# Editing a minibinder against a Sporosarcina sensory transduction regulator

A phenylalanine on a β-strand sits among the aromatic side chains of this binding site, with acidic loops nearby. The target is a sensory transduction regulator from Sporosarcina, possibly a single domain of it, and the binder is a helical miniprotein of 83 residues.

Target sequence: MINSEIFSKKLMEDDILMERTQDEDGVYFRVRQTLDYGNDVVVAVFFTNSESIVDINIFNIVQINNPAKKAELHSLLNEFNEKFRYIKFIDFDGHVAAQYSYNIEDHFNPQAVINYIGLFLNAAEKVYPALIELKKA

Starting binder: DFEADTLFEILFLGMKIKRKLDRNEPFTPKEVEGKYEAFLELAERLEEFIAEGEEPSEYFLYQFERLAELIERMFARAAEQAQ

The two are predicted to dock like this:
């Protein structure tokens, strides 16, 4: 009945620890993950109040808020978005993040969310060197 | 880390507000109240952090100011909706 509870149960069954929070917009689960280059990202899985949409987010990939680099950053993110299936890399005012949203049409599959998280963390690791190179330039 | 966790909440709240503004989605009174209360809690945490003798990073302050601007835009949108 409630997809966020189904996800919570799946996390428990798989011994995956994520902090659960409810607000006026829905329920989200978050965890900090250290990637292979030593940088930390925050995974956030959000369920809307309608229980019809799942938002999968990776926050804090890199911080590039130098205005002189904005155009090159957007071109680079566009290249990433052409390369990786599903996920979108975005610039939120100098905060580079990634997201993927989808509708739950039939039965909710919590394993699919876990699989997407793994896929997207891998993508974030692959794009990080280019982003850091841009930040340092 | 306290600053890192607070920064995440600032970014997440800001993203939710900006997304609705960009999509021309309405804010209900409950949403306005909830997001403003969350913003005030974050402001209080920042004040406590400074009161403890800590100095927030320039990036943290930049993103907090961006959130404050988004909160103002949310109130303006809600006022337009009430007309």
């Amino acid at each position: 009945m409630i997809n966020s509870e189904i996800f919570s149960k799946k996390l428990m069954e798989d011994d995956i620890l994520m902090e659960r929070t409810q607000d006026e917009d829905g329920v989200y689960f978050r965890v900090r993950q250290t990637l292979d280059y030593g940088n930390d990202v925050v995974v956030a899985v959000f369920f809307t109040n309608s229980e019809s949409i799942v938002d999968i987010n990776i926050f804090n990939i890199v911080q590039i808020n130098n205005p002189a680099k904005k155009a090159e950053l957007h071109s680079l993110l566009n290249e990433f978005n052409e390369k990786f299936r599903y996920i979108k890399f975005i610039d939120f005012d100098g905060h580079v993040a990634a997201q993927y949203s989808y509708n739950i049409e039939d039965h909710f599959n919590p394993q699919a969310v876990i699989n997407y998280i793994g896929l997207f963390l891998n993508a974030a690791e692959k794009v990080y060197p280019a982003l850091i190179e841009l930040k340092k330039a | 880390d306290f600053e890192a966790d607070t920064l995440f909440e600032i970014l997440f709240l800001g993203m939710k507000i900006k997304r609705k503004l960009d999509r021309n989605e309405p804010f209900t009174p409950k949403e306005v109240e909830g997001k403003y209360e969350a913003f005030l809690e974050l402001a209080e945490r920042l004040e406590e952090f400074i009161a403890e003798g800590e100095e927030p990073s320039e990036y943290f302050l930049y993103q907090f100011e961006r959130l404050a601007e988004l909160i103002e835009r949310m109130f303006a949108r809600a006022a337009e909706q009430a007309q």

All structures and binding changes here are computational predictions, and none has been confirmed by measurement.

That phenylalanine is target F59. The binder's first helix lies across it and the surrounding strands, the second helix reaches the loop holding target E24 and D25, and the third lies near target N65 and D93. Each mutant is made from the best design so far and compared with it.

## 1. F8R

In the F8R mutant, predicted recognition of the target is far poorer than in the starting design. Binder F8, on helix 1, rests against target Y28, R30, V42, A44 and F59. With arginine, the binder has no reliable placement. A positive charge probably suits neither this largely nonpolar patch nor the neighboring target R30.

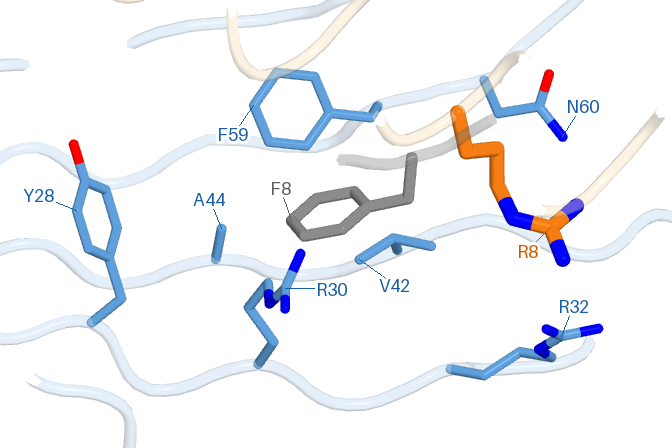
Close-up of F8R with target Y28, R30, R32, V42, A44, F59 and N60, showing the old side chain in gray, the new one in orange and target residues in blue. Only one of the repeated predictions is pictured each time, with dashes for its possible hydrogen bonds; the text goes by what most predictions agree on, which may be fewer bonds.

## 2. M15N

Once M15N is introduced, the modelled interaction weakens. The methionine extends from helix 1 onto target F59 and F92, where a flexible, nonpolar chain can fit against the rings. Asparagine is shorter and polar, so it likely covers them poorly, though the mutant's pose is too uncertain to show this.

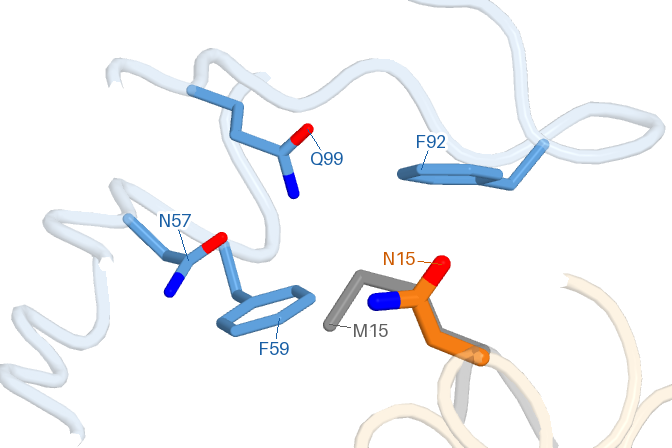
Binder edit M15N beside target N57, F59, F92 and Q99.

## 3. Y62L

Against the target, Y62L is predicted to perform worse than the best design so far. Binder Y62, on helix 3, only grazes target N65 and D93, and leucine keeps just the light touch on N65. The salt bridge from binder R66 to target D93 also disappears. Tyrosine may suit this polar edge better, but such faint contacts leave the cause open.

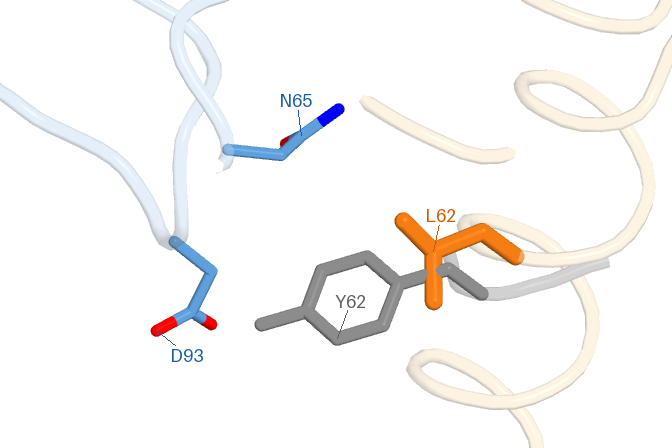
Position 62 of the binder, edited Y62L, with target N65 and D93.

## 4. K16Y

K16Y probably impairs binding severely. From helix 1, the lysine forms salt bridges with target D23 and D25 and lies against D25. Tyrosine puts a bulky, neutral ring beside these carboxylates, and no dependable complex emerges. The acidic stretch appears to need a positive partner here.

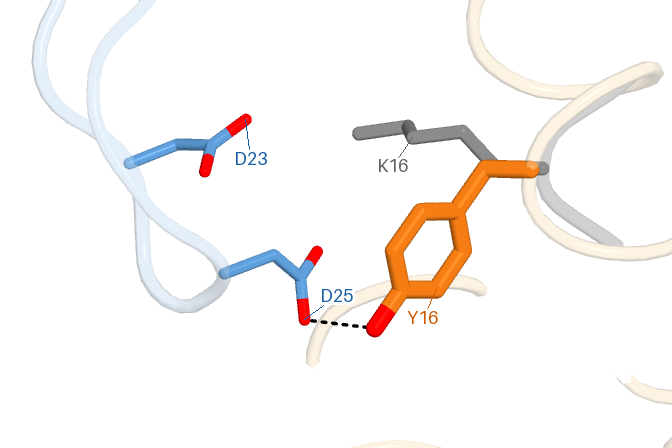
The K16Y edit next to target D23 and D25.

## 5. K35H

Predicted binding after K35H is much weaker. Binder K35, on helix 2, pairs its charge with target E24 and D25 and also makes a hydrogen bond with E24 that involves the backbone. The histidine mutant cannot be placed with confidence. Being shorter and mostly uncharged at neutral pH, histidine is unlikely to reproduce those bonds.

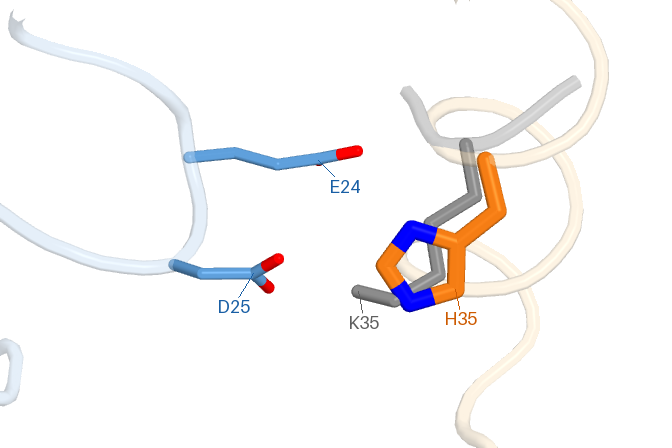
View of K35H with target loop residues E24 and D25.

## 6. G14F

The computed effect of G14F is to reduce target engagement. Binder G14, on helix 1, just brushes target F92. A phenylalanine might be expected to meet that ring, but it makes no lasting contact with the target. Binder Y62 gains a hydrogen bond to target D93, yet the mutant still falls behind.

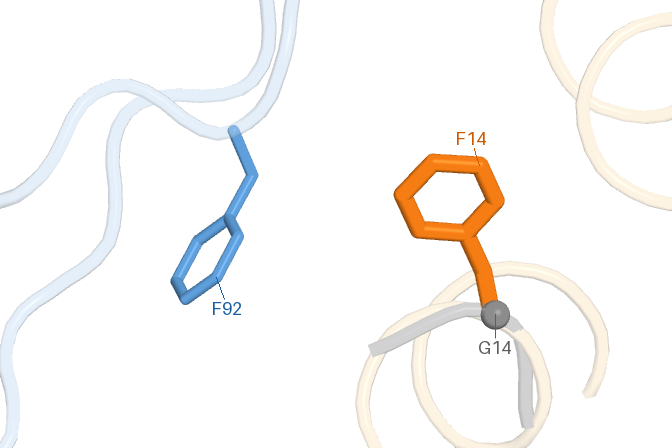
Binder edit G14F and target F92.

## 7. G14V

In the G14V mutant, predicted recognition is poorer than in the best design so far. Valine also fails to hold a target contact, and binder K18 comes off target F92. Elsewhere, binder E9 settles on target R30, binder K30 on target E24, and binder Y62 hydrogen-bonds to target D93. Since both replacements do worse despite new contacts, a side chain at 14 may disturb how helix 1 sits near target F92.

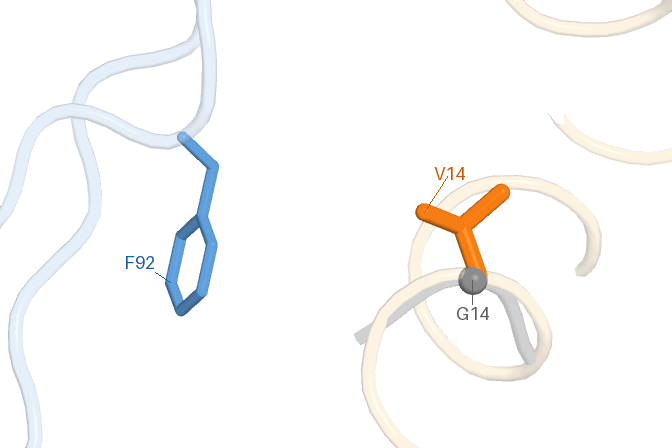
Close-up of G14V near target F92.

## 8. Y62M

With Y62M in place, the modelled interaction weakens. Methionine lies more firmly on target N65 than the tyrosine does, and binder R66 gains packing against target D93. The contacts therefore do not explain the decline. Leucine and methionine both lack tyrosine's ring and hydroxyl, either of which could matter here.

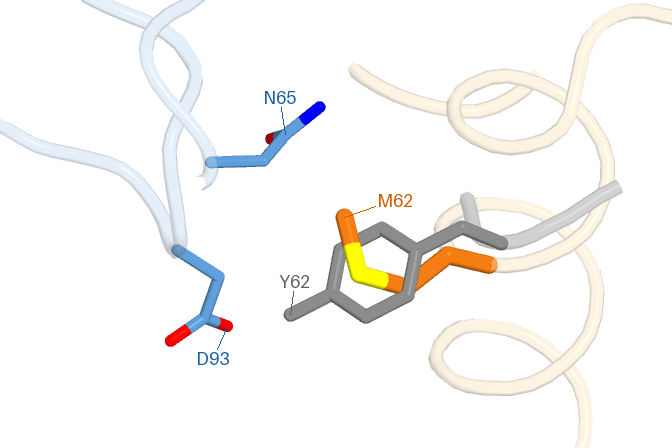
The Y62M edit with target N65 and D93.

## 9. F8M

F8M is predicted to perform far worse than the best design so far. Methionine keeps position 8 nonpolar, yet the binder has no well-defined pose. Hydrophobicity alone seems insufficient: the patch around target Y28, V42 and F59 probably calls for the broad, rigid face of a ring.

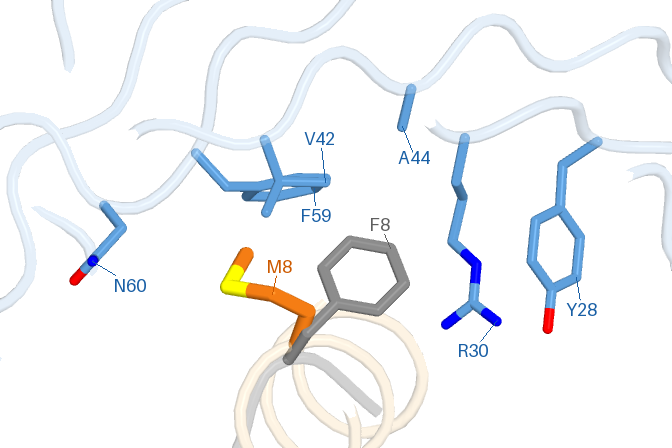
Binder edit F8M among target Y28, R30, V42, A44, F59 and N60.

## 10. F8Y

F8Y probably impairs binding, though less than the other edits at this position. Tyrosine retains the ring that lies against target Y28 and F59, but the docking is again uncertain. The milder loss fits a preference for an aromatic shape, while the added hydroxyl may be crowded or lack a partner near target V42 and A44.

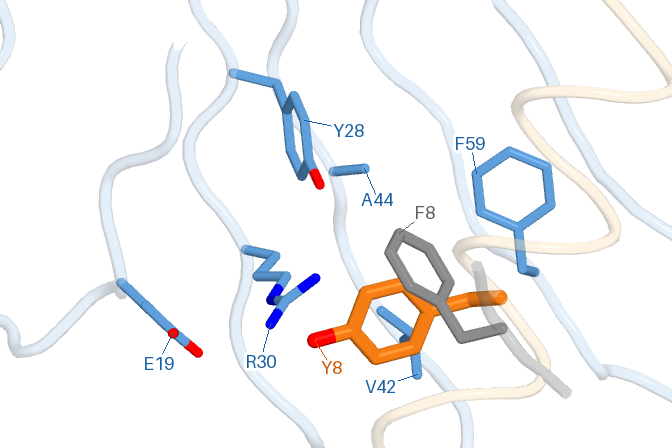
View of F8Y with target E19, Y28, R30, V42, A44 and F59.

## 11. R66Q

Predicted binding after R66Q is about the same. The arginine on helix 3 forms a salt bridge with target D93, whereas glutamine only skims that residue. This ion pair seems to contribute little, so its loss is an unlikely explanation for the Y62L result. The binder keeps R66.

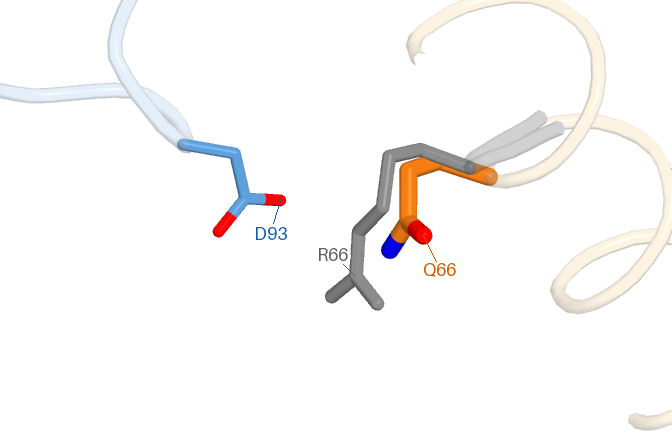
The R66Q edit beside target D93.

## 12. L7I

L7I lowers computed target engagement. Binder L7, on helix 1, makes marginal contact with target Q63, and isoleucine has no stable target contact, although binder E9 gains packing on target R30. These small shifts hardly account for the result. Isoleucine's branch close to the backbone may fit this part of the helix less well.

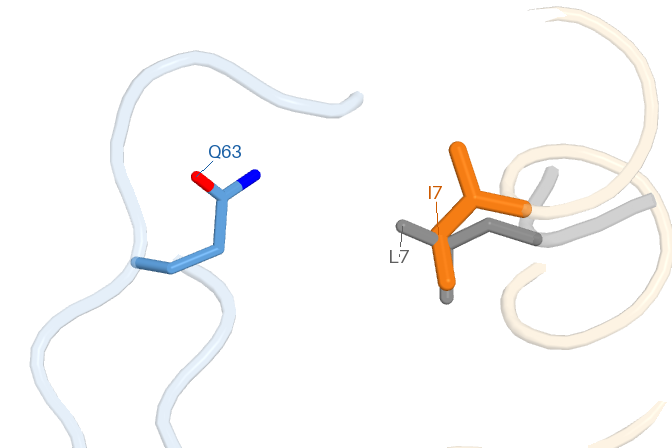
Close-up of L7I with target Q63.

## 13. L11G

In the L11G mutant, modelled recognition is poorer than in the best design so far. Binder L11 projects from helix 1 onto target F59, F92 and H95. Glycine removes the side chain, and the binder's position becomes unclear. It likely leaves a gap among the rings and may also loosen the helix.

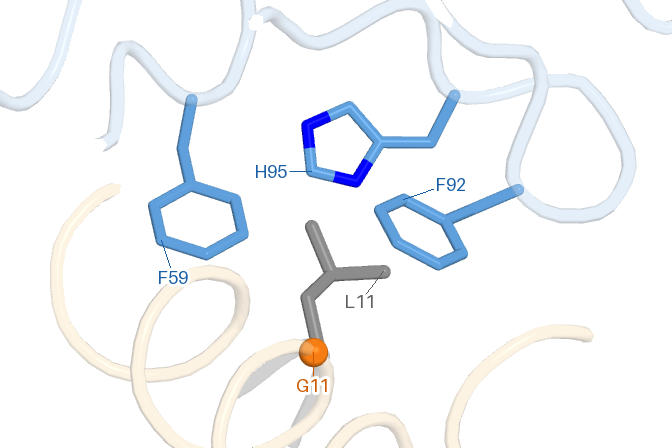
Binder edit L11G facing target F59, F92 and H95.

## 14. F12L

Once F12L is introduced, the predicted interaction weakens. Binder F12, a helical turn beyond F8, nestles against target Y28, F46 and F59. No trustworthy pose is found with leucine. Although nonpolar, it is smaller and not flat, so it probably matches this aromatic cluster less closely.

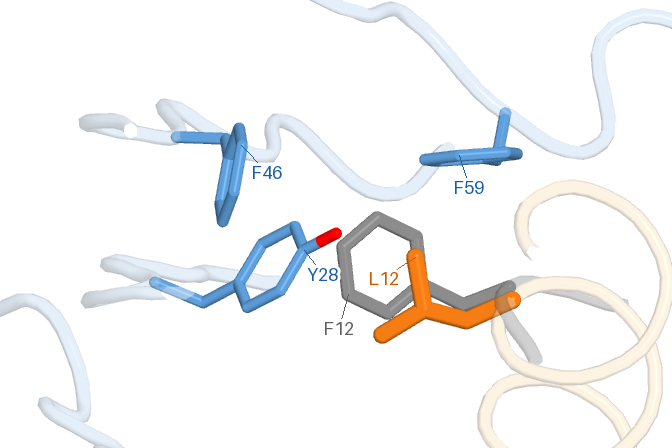
The F12L edit among target Y28, F46 and F59.

## 15. L11V

Against the target, L11V is predicted to perform better than the best design so far. Valine keeps leucine's contacts with target F59, F92 and H95. In addition, binder A4 makes a backbone hydrogen bond with target N60, and binder L7 comes to rest on target H95. A shorter side chain may let helix 1 settle closer while still filling the space that glycine would leave empty. L11V is carried forward.

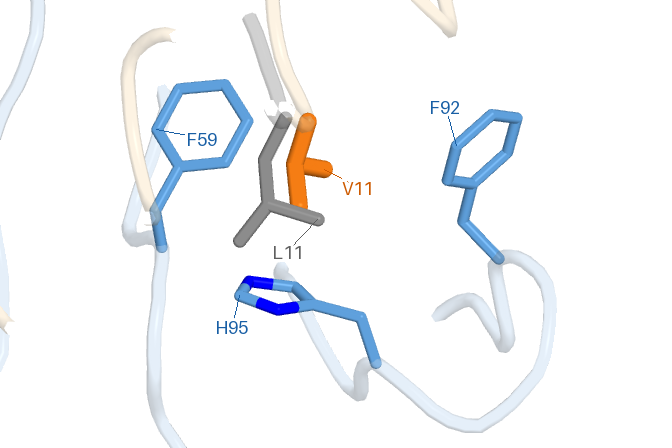
View of L11V with target F59, F92 and H95.

## 16. K35T

K35T, added to the L11V design, probably impairs binding severely. Threonine is too short and has no charge to replace the lysine's salt bridges with target E24 and D25, and the complex is left without a convincing arrangement. Together with K35H, this suggests that the loop needs a long, positively charged partner.

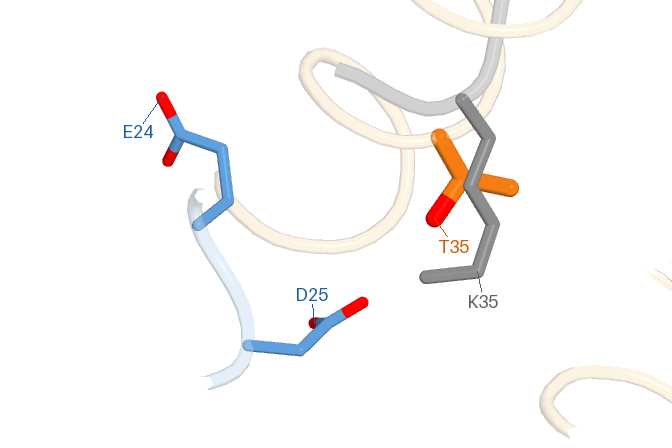
Binder edit K35T beside target E24 and D25.

## 17. Y59D

Predicted binding after Y59D is stronger than with L11V alone. In that design, binder Y59 on helix 3 lies against target Q63, N65, G94 and H95 and hydrogen-bonds to the H95 backbone. Aspartate gives up G94 and H95 but stays on Q63, hydrogen-bonds to N65 and forms a salt bridge with target K135.

Packing also appears between binder E9 and target R30, binder Q63 and target Q63, and binder R66 and target D93. A small acid plausibly suits this polar edge and its lysine better than a large ring does, though the shifts elsewhere may contribute. Y59D is carried forward with L11V.

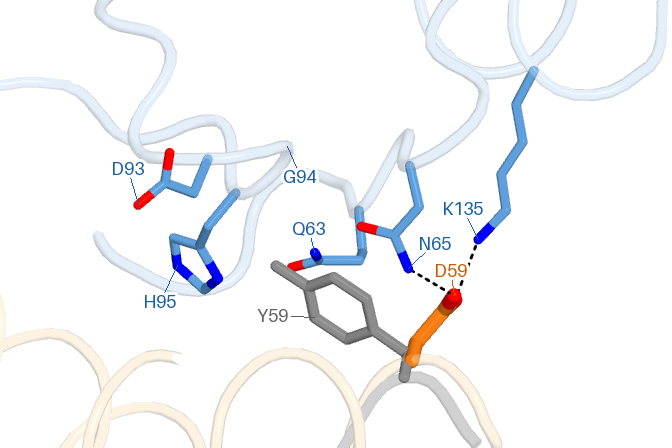
Close-up of Y59D with target Q63, N65, D93, G94, H95 and K135.

## 18. P56I

With P56I, computed target engagement is comparable to that of the best design so far. Position 56 lies in a binder loop, and neither proline nor isoleucine holds a contact with the target. The swap has no evident bearing on the interface, and P56 stays.

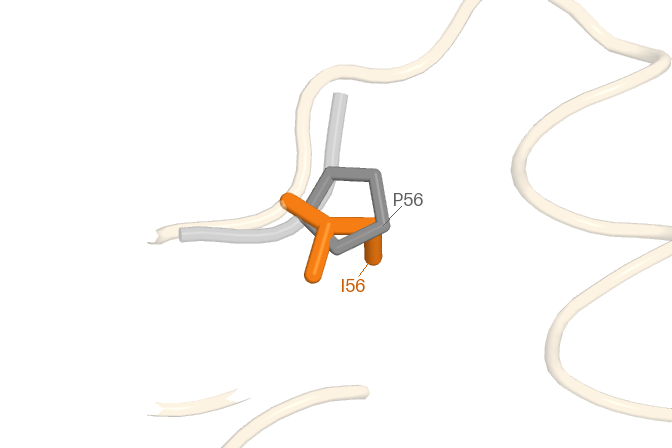
The P56I edit, with no target residue close enough to be drawn.

## The resulting design

The best design overall carries L11V and Y59D. It is predicted to bind far better than the starting design, and its modelled interface is well defined.

Final binder: DFEADTLFEIVFLGMKIKRKLDRNEPFTPKEVEGKYEAFLELAERLEEFIAEGEEPSEDFLYQFERLAELIERMFARAAEQAQ

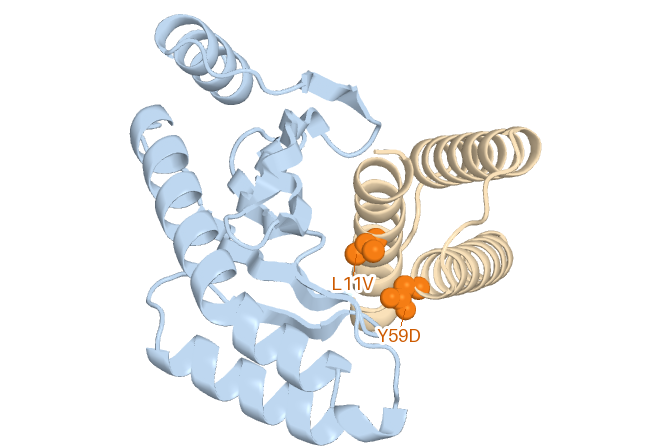
The whole final complex, with the target in pale blue, the binder in pale orange and the side chains that differ from the start as orange spheres.

## What the target wants from a binder

The predictions favor a nonpolar helix face over target F59 and its neighbors. Binder positions 8 and 12 do best with phenylalanine, and at 8 even tyrosine falls short. Position 11 prefers compact valine to leucine, and leucine to glycine. At 15, methionine covers target F59 and F92 and is favored over polar asparagine.

Around this core, the predictions favor complementary charges. Lysines at binder positions 16 and 35 meet the acidic stretch of target D23, E24 and D25, and every replacement tried brings a large predicted loss. On helix 3, aspartate at binder position 59 is favored for reaching target N65 and K135.

The changes to avoid are removing either lysine's charge, replacing the core phenylalanines and adding bulk at G14. Binder L7 and Y62 are also best kept, although their contacts do not make the reason clear. Positions 56 and 66 tolerate the one substitution tried at each, with no predicted gain.